Reshaping a nanobody against a Nostoc endonuclease

The starting design is a 124-residue nanobody that sits against an endonuclease I family protein from Nostoc, making most of its contacts through CDR3.

Target: MNTEHVWPQSKGAQKGNAKSDLHHLFPAREDINTERGNKPFDDIADTSTKKWYRNDTVQSTIPTSAIDEFSESASSKFEPREKVKGDIARAIFYFYTIYRDQAKKVEENYFQNQRQTLCKWNQQDLPDITEIERSHAIAQFQGNENPFVLDVTLAERAYCNS

Starting nanobody: QVQLQESGGGLVQAGGSLRLSCAASGREGSIAFMGWFRQAPGKEREFVATVIVDDNETVYADFVKGRFTLSRDNAKNMVYLQMNSLKPEDTAVYYCGAMGLKESRNSIEVSIYWGQGTQVTVSS

This is the structural model for those sequences.
Amino acid sequence: MNTEHVWPQSKGAQKGNAKSDLHHLFPAREDINTERGNKPFDDIADTSTKKWYRNDTVQSTIPTSAIDEFSESASSKFEPREKVKGDIARAIFYFYTIYRDQAKKVEENYFQNQRQTLCKWNQQDLPDITEIERSHAIAQFQGNENPFVLDVTLAERAYCNS
Amino acid sequence: QVQLQESGGGLVQAGGSLRLSCAASGREGSIAFMGWFRQAPGKEREFVATVIVDDNETVYADFVKGRFTLSRDNAKNMVYLQMNSLKPEDTAVYYCGAMGLKESRNSIEVSIYWGQGTQVTVSS
Repeated sequence: MNTEHVWPQSKGAQKGNAKSDLHHLFPAREDINTERGNKPFDDIADTSTKKWYRNDTVQSTIPTSAIDEFSESASSKFEPREKVKGDIARAIFYFYTIYRDQAKKVEENYFQNQRQTLCKWNQQDLPDITEIERSHAIAQFQGNENPFVLDVTLAERAYCNS
Repeated sequence: QVQLQESGGGLVQAGGSLRLSCAASGREGSIAFMGWFRQAPGKEREFVATVIVDDNETVYADFVKGRFTLSRDNAKNMVYLQMNSLKPEDTAVYYCGAMGLKESRNSIEVSIYWGQGTQVTVSS
């Protein structure tokens, strides 16, 4: 089990507070972390998916059941399992907002090319109590909340009205 | 459950040095971060230095300015904070902290563990 930088280090999270900011650090299997690499997040058509990941397994064929529990990889995109899509969207919005200058300095379009998908995921998968408690716990450790978790309207007002 | 035990605090003159130690024990888990925090009287607890366990990468608060060095002994689950060039404003209770990350079926969960703290007092 590795710690994944949801905002990839190669895309601007390799220095300073951005590298260790807990609001964008998620647990991931080592092989999934490597396969995701720095790919942007997106919805991937089932017929385009090259690898499907669930629990301890990986397969190259479309699952016959429990599809929502699989993360998916294609050559240039990664789709997390359904239940964490909102969490990931809010982590990306957080990172881009707090560390905008260093993110844009590396690749201005990295965020913009994902923005519509992340807006959709944020709307479809609203924060639950566990994610809110995660933000509170992280704040005890580093001194700040993720405002996109605490204010469900913030992403819409900041990034999704265009 | 993780337990953290600090040691190494004390009274020191300005310009002096101290080395804090933190021993981690208990059930092994997915501890992702370990670090040092401090709380001066009447102030909020603040970040001093942390390490990402997987990468062994360290991050320091801006006020450290190269005066403190965090190190680990992975074999013994120990984290150290070498504090040099101490100033009266470094006076605080210093806490060892650890954070575990766990993926649940519905979300990403965190667990936070704190030590009891060790007093550092820097006299002018």

Numbering runs sequentially along each chain, without an antibody scheme. The binder's Phe33, Phe37, Met99, Ile112 and Trp114 gather around target Phe141. Binder Leu101 and Ile108 rest on target Phe26 and Pro27, while binder Glu57 and Glu103 form salt bridges with target Lys19 and Arg81, respectively.

All structures and effects on binding here are computed, not measured, with outcomes reflecting how a predicted interface scores. Each mutant is built on and compared with the incumbent, the best design so far.

1. What do Met99→Ile and Ile112→Leu do in CDR3? Result: The mutant scores above the starting design and becomes the incumbent. Ile99 keeps methionine's contacts with target Leu22 and Phe141 but loses Ile138. Position 112 stays on target Phe141 and trades Ala137 for Gln140. The new hydrophobic shapes may fit better around the target's ring, though neither swap can be credited alone.

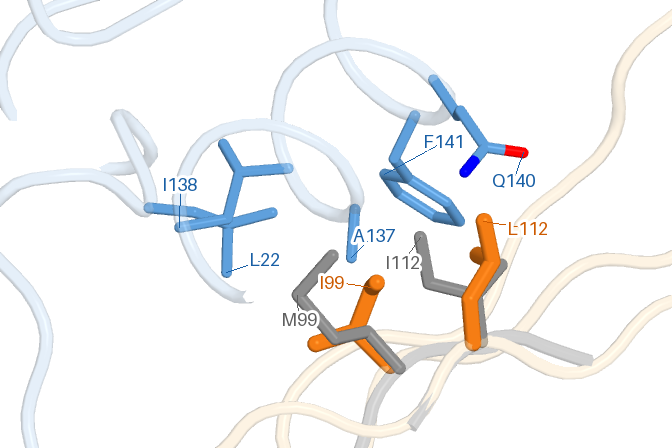
Met99→Ile and Ile112→Leu, with old side chains gray and new ones orange, near target Leu22, Gln140 and Phe141 in blue. In every panel, a dashed line is a polar contact in that particular model; a bond that most other predictions lack is treated as absent in the text.

2. How does Asp54→Leu fare with Ile108→Arg? Result: It scores below the incumbent and is dropped. Leu54 touches target Met1, Asn2 and Pro27 but cannot make aspartate's hydrogen bonds to Thr3. Arg108 forms salt bridges with target Asp87 and Asp128, giving up Phe26 and Pro27. The pose shifts and binder Glu103 loses target Arg81, so the new charge pairs may cost more than they return.

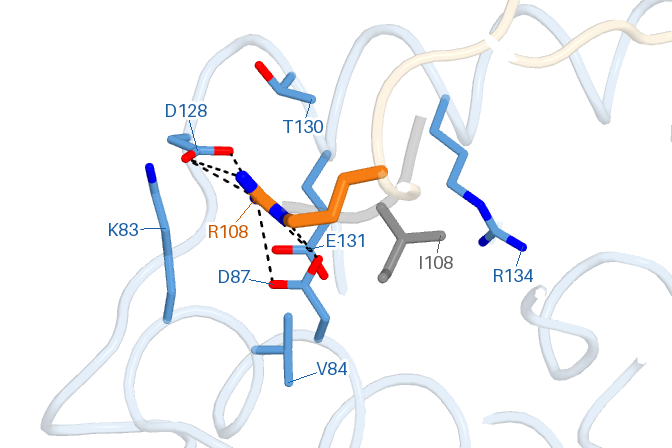
Ile108→Arg with target Val84, Asp87, Asp128 and Thr130.

3. What follows from Ile52→Leu and Glu109→Tyr? Result: This pair scores far above the incumbent and replaces it. Position 52 goes from resting on target Ser20 to grazing His5 and Lys19, and position 109 loosens its contact with target Thr130. These light contacts do not explain so large a gain. The benefit may be indirect, since binder Ile99 now reaches target Ile138 and binder Leu101 reaches target Thr3.

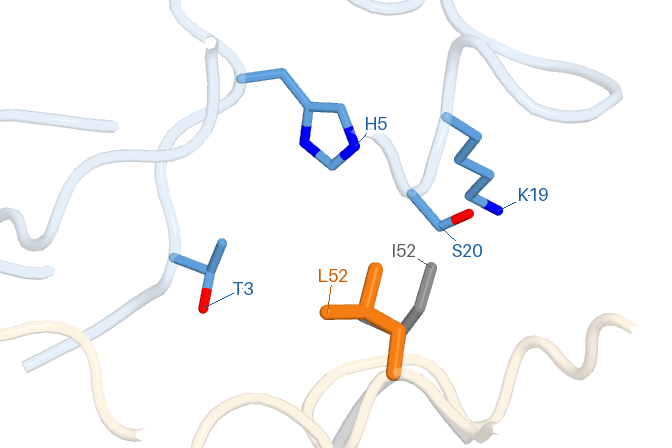
Ile52→Leu with target Thr3, His5, Lys19 and Ser20.

4. What if two glutamates change, Glu57→Asp and Glu103→Thr? Result: The mutant scores far below the incumbent, which stays. The shorter Asp57 still touches target Lys19 but loses the salt bridge, and neutral Thr103 loses the one to target Arg81. Both reach and charge probably matter, although the two losses cannot be separated.

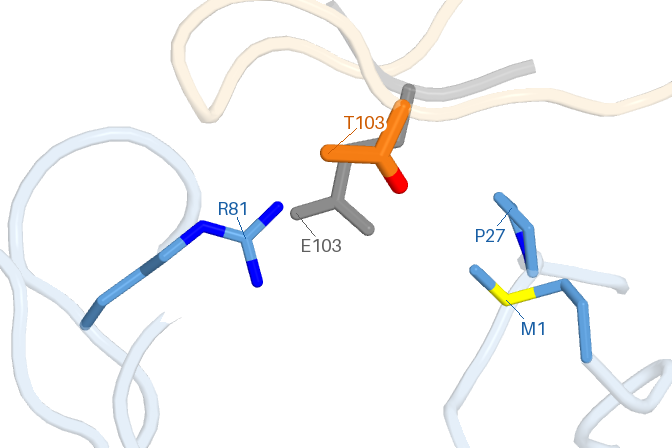
Glu103→Thr with target Met1, Pro27 and Arg81.

5. How do Phe33→Ala, Ser107→Lys and Ile108→Phe work together? Result: They score above the incumbent, and all are carried forward. Lys107 keeps target Thr130 and adds a salt bridge to Asp128. Phe108 holds target Phe26 and Val84, adds Pro27 and Asp87, and leaves Arg134. Ala33 retains only target Phe141, while binder Leu52 takes over target Ser20 and Leu25. The charge pair, the broader ring or the repacking could each help.

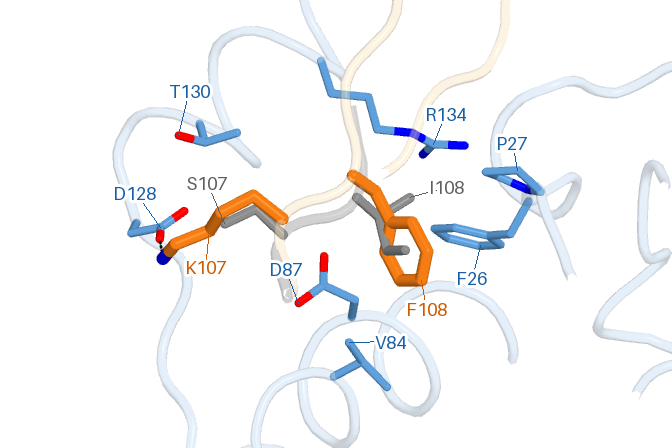
Ile108→Phe and Ser107→Lys with target Phe26, Pro27, Val84 and Asp128.

6. What comes of Leu101→Arg, Lys102→Pro and Asn106→Tyr? Result: The trio scores far below the incumbent and is discarded. Arg101 gives up leucine's hydrophobic contact with target Leu25. Tyr106 loses the hydrogen bond to target Arg81 and only skims Lys83. Position 102 has little contact to lose, but proline may constrain the loop unfavorably.

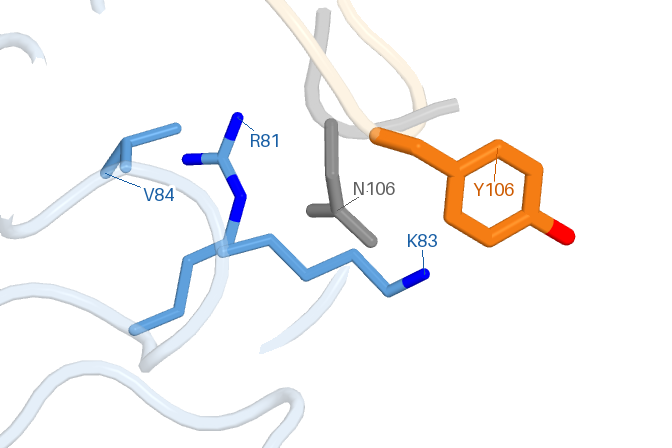
Asn106→Tyr with target Arg81, Lys83 and Val84.

7. Where do Lys107→Phe and Phe108→Leu leave the design? Result: It scores below the incumbent, so neither swap is kept. Phe107 still meets target Thr130 but has no charge to pair with Asp128. Leu108 touches the same target residues as the ring it replaces. The missing salt bridge is a plausible cause, though leucine may also fill its site less fully.

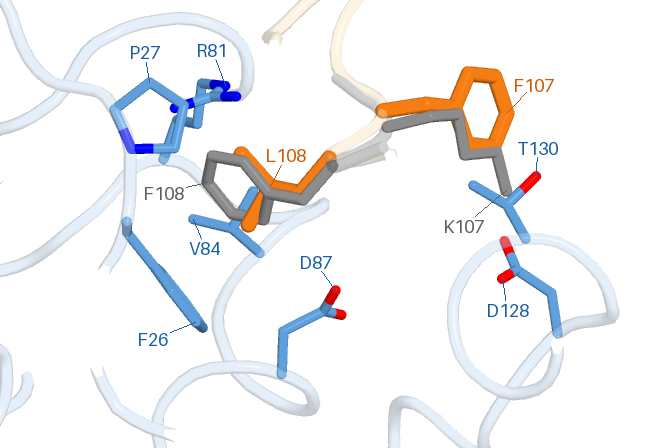
Phe108→Leu and Lys107→Phe with target Phe26, Pro27, Asp128 and Thr130.

8. What is the effect of Val59→Ser with Val110→Trp? Result: The mutant scores far below the incumbent and is set aside. Ser59 loses only faint contacts. Valine at 110 lies against target Arg134, Ala137 and Ile138, whereas tryptophan moves to Phe26 and Pro27 and hydrogen-bonds to the Leu25 backbone. Binder Ile99 and Leu101 both lose contacts, suggesting that the large ring disturbs its neighbors.

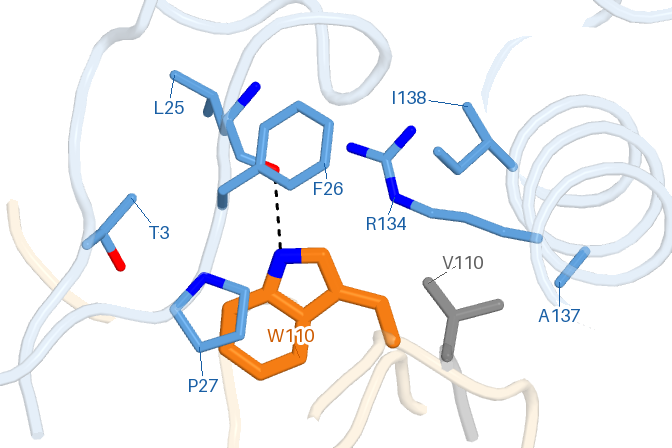
Val110→Trp with target Leu25, Phe26, Pro27, Arg134 and Ile138.

9. How about Leu101→Val and Lys107→Tyr? Result: The incumbent holds, as this pair scores below it. Position 101 moves from target Leu25 to Pro27. Tyr107 lies against target Asp128 and Thr130 without lysine's salt bridge, which hints that touching the aspartate is no substitute for balancing its charge.

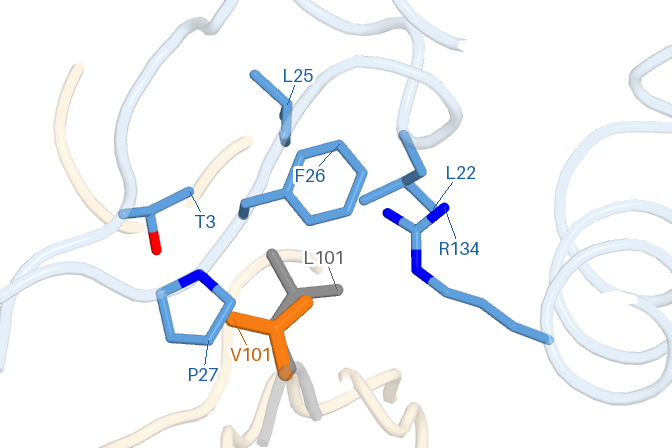
Leu101→Val with target Leu25, Phe26 and Pro27.

10. What happens with Asp55→Glu and Leu112→Phe? Result: Scoring far below the incumbent, the mutant is dropped. Glu55 preserves a salt bridge to target Lys19 and adds contact with His5. Phe112 keeps target Gln140 and Phe141 but loses Ala137. The ring may be too bulky, but these modest contact changes do not account for the size of the fall.

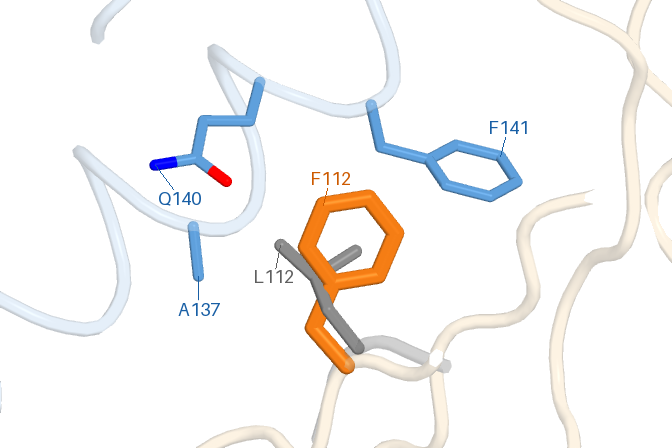
Leu112→Phe with target Ala137, Gln140 and Phe141.

11. How do Ala98→Ser and Val110→Ala compare? Result: The pair scores above the incumbent and takes its place. Position 98 just brushes target Phe141 before and after. Ala110 keeps target Arg134 but releases Ala137 and Ile138, and binder Leu112 also leaves target Ala137. Lost contacts do not explain a gain; perhaps a smaller side chain lets the loop settle more easily.

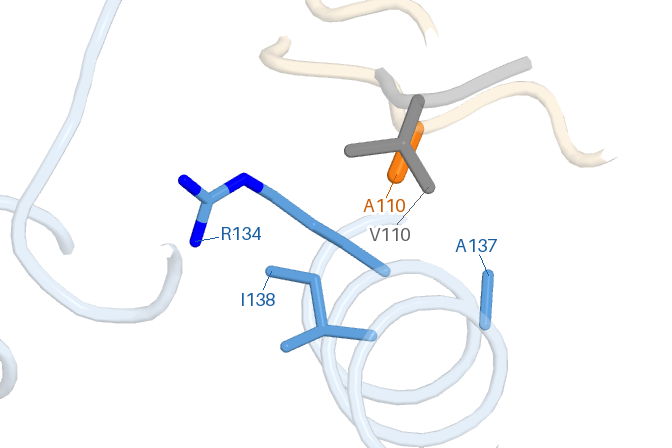
Val110→Ala with target Arg134, Ala137 and Ile138.

12. What do Ser30→His, Gly35→Val and Ser98→Gly bring? Result: They score below the incumbent and are not kept. Positions 30 and 98 remain at the fringes of target Met1 and Phe141, respectively. Val35 now presses on target Phe141 while binder Thr50 loses it, so the added side chain may simply displace an existing contact.

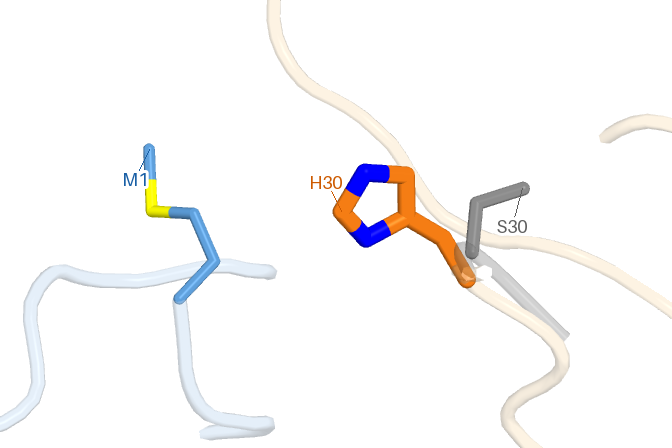
Ser30→His with target Met1.

13. What about Phe108→Tyr and Tyr109→His? Result: The mutant scores about level with the incumbent, which stays. Tyr108 covers the same target residues, Phe26, Pro27, Val84 and Asp87, and His109 keeps target Thr130. Both sites appear to tolerate a related ring.

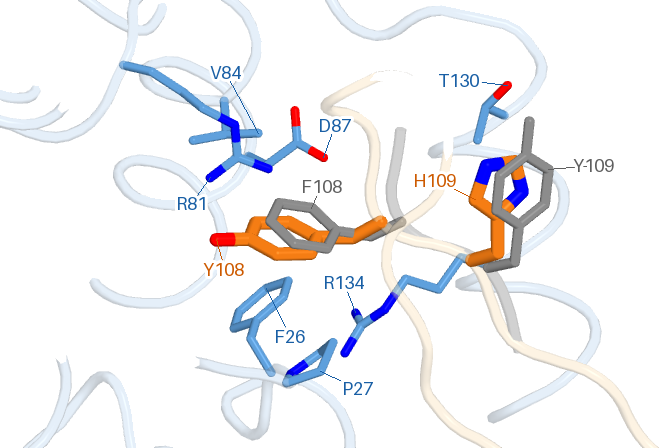
Phe108→Tyr and Tyr109→His with target Phe26, Pro27, Asp87 and Thr130.

14. How does the design respond to Ser30→Phe and Gly35→Lys? Result: It scores below the incumbent, and both swaps are dropped. Phe30, like serine, makes only glancing contact. Lys35 lies on target Phe141 and hydrogen-bonds to its backbone, but binder Phe37 and Thr50 lose that residue. As with valine, a side chain at 35 seems to crowd its neighbors.

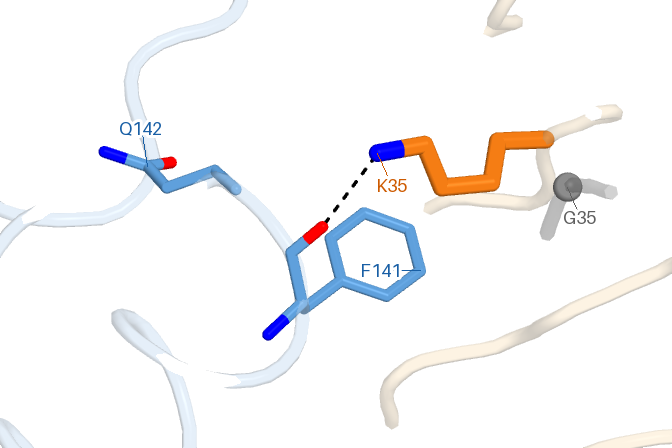
Gly35→Lys with target Phe141 and Gln142.

15. What do Lys102→Ser and Asn106→Gly do? Result: The score is about the same, and the incumbent remains. Position 102 hardly reaches target Pro27 either way. Gly106 loses asparagine's packing on target Lys83 but hydrogen-bonds to Arg81 through its own backbone, and the backbone of binder Arg105 gains a bond to target Lys83. These bonds may make up for the missing side chain.

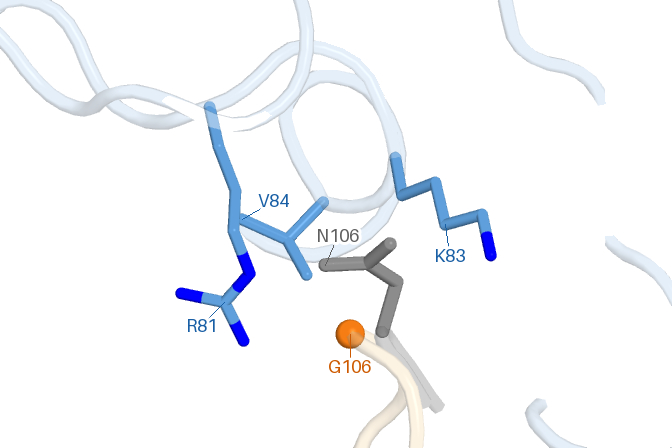
Asn106→Gly with target Arg81, Lys83 and Val84.

16. How do Lys107→Arg and Leu112→Val fare? Result: They score roughly even with the incumbent and are not adopted. Arg107 preserves the salt bridge to target Asp128 and the contact with Thr130, suggesting that either positive residue serves. Val112 exchanges target Gln140 and Phe141 for Ala137.

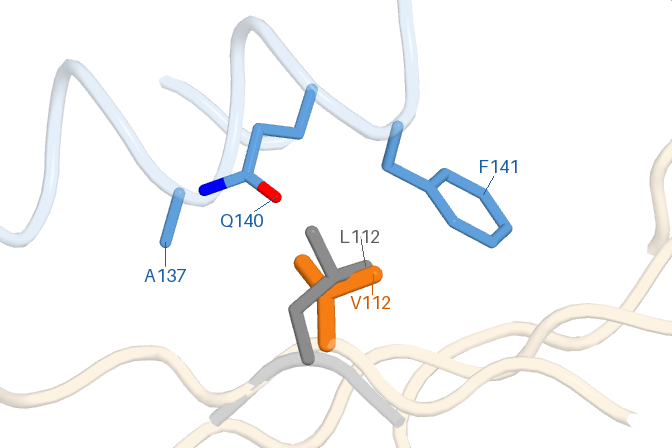
Leu112→Val with target Ala137, Gln140 and Phe141.

17. What follows from Gly35→Tyr, Phe108→Arg and Leu112→Phe? Result: The mutant scores far below the incumbent, which stands. The prediction cannot place it reliably on the target, so there are no new contacts to read. Added bulk near target Phe141 and removal of the ring resting on target Phe26 and Pro27 are plausible causes.

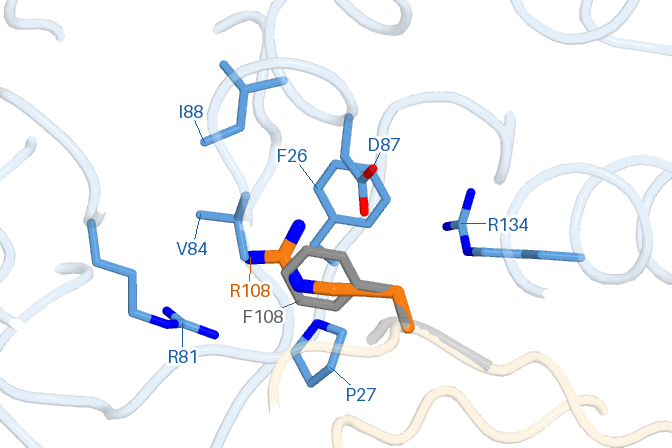
Phe108→Arg with target Phe26, Pro27, Val84 and Asp87.

The best design overall is mutant 11, which scores far above the start and has a confidently predicted interface. It carries Phe33→Ala, Ile52→Leu, Ala98→Ser, Met99→Ile, Ser107→Lys, Ile108→Phe, Glu109→Tyr, Val110→Ala and Ile112→Leu.

Final nanobody: QVQLQESGGGLVQAGGSLRLSCAASGREGSIAAMGWFRQAPGKEREFVATVLVDDNETVYADFVKGRFTLSRDNAKNMVYLQMNSLKPEDTAVYYCGSIGLKESRNKFYASLYWGQGTQVTVSS

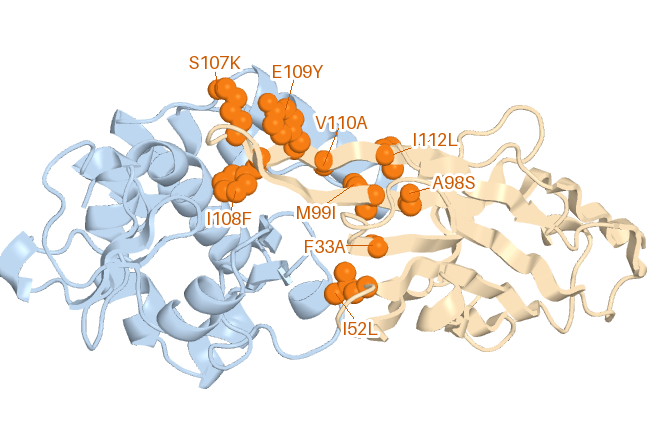
The whole final complex, with the target pale blue, the binder pale orange and side chains that differ from the start as orange spheres.

What does this target want from a binder? Every mutant combines swaps, so preferences at single positions are inferences. The predictions favor a mostly hydrophobic cradle for target Phe141, formed by binder Ala33, Phe37, Thr50, Ile99 and Leu112, along with leucines at binder 52 and 101 against target Leu25. They also favor phenylalanine or tyrosine at binder 108, over target Phe26, Pro27 and Val84, and small residues at binder 35 and 110.

Around this packing, the predictions favor complementary charges with enough reach: lysine or arginine at binder 107 for target Asp128, glutamate at 103 for target Arg81, and glutamate at 57 near target Lys19 and Gly16. Binder Asp54 supplies a hydrogen bond to target Thr3. For predicted binding, avoid stripping away these polar partners, replacing binder Leu101, or giving the binder bulk at 35, arginine at 108, tryptophan at 110 or phenylalanine at 112.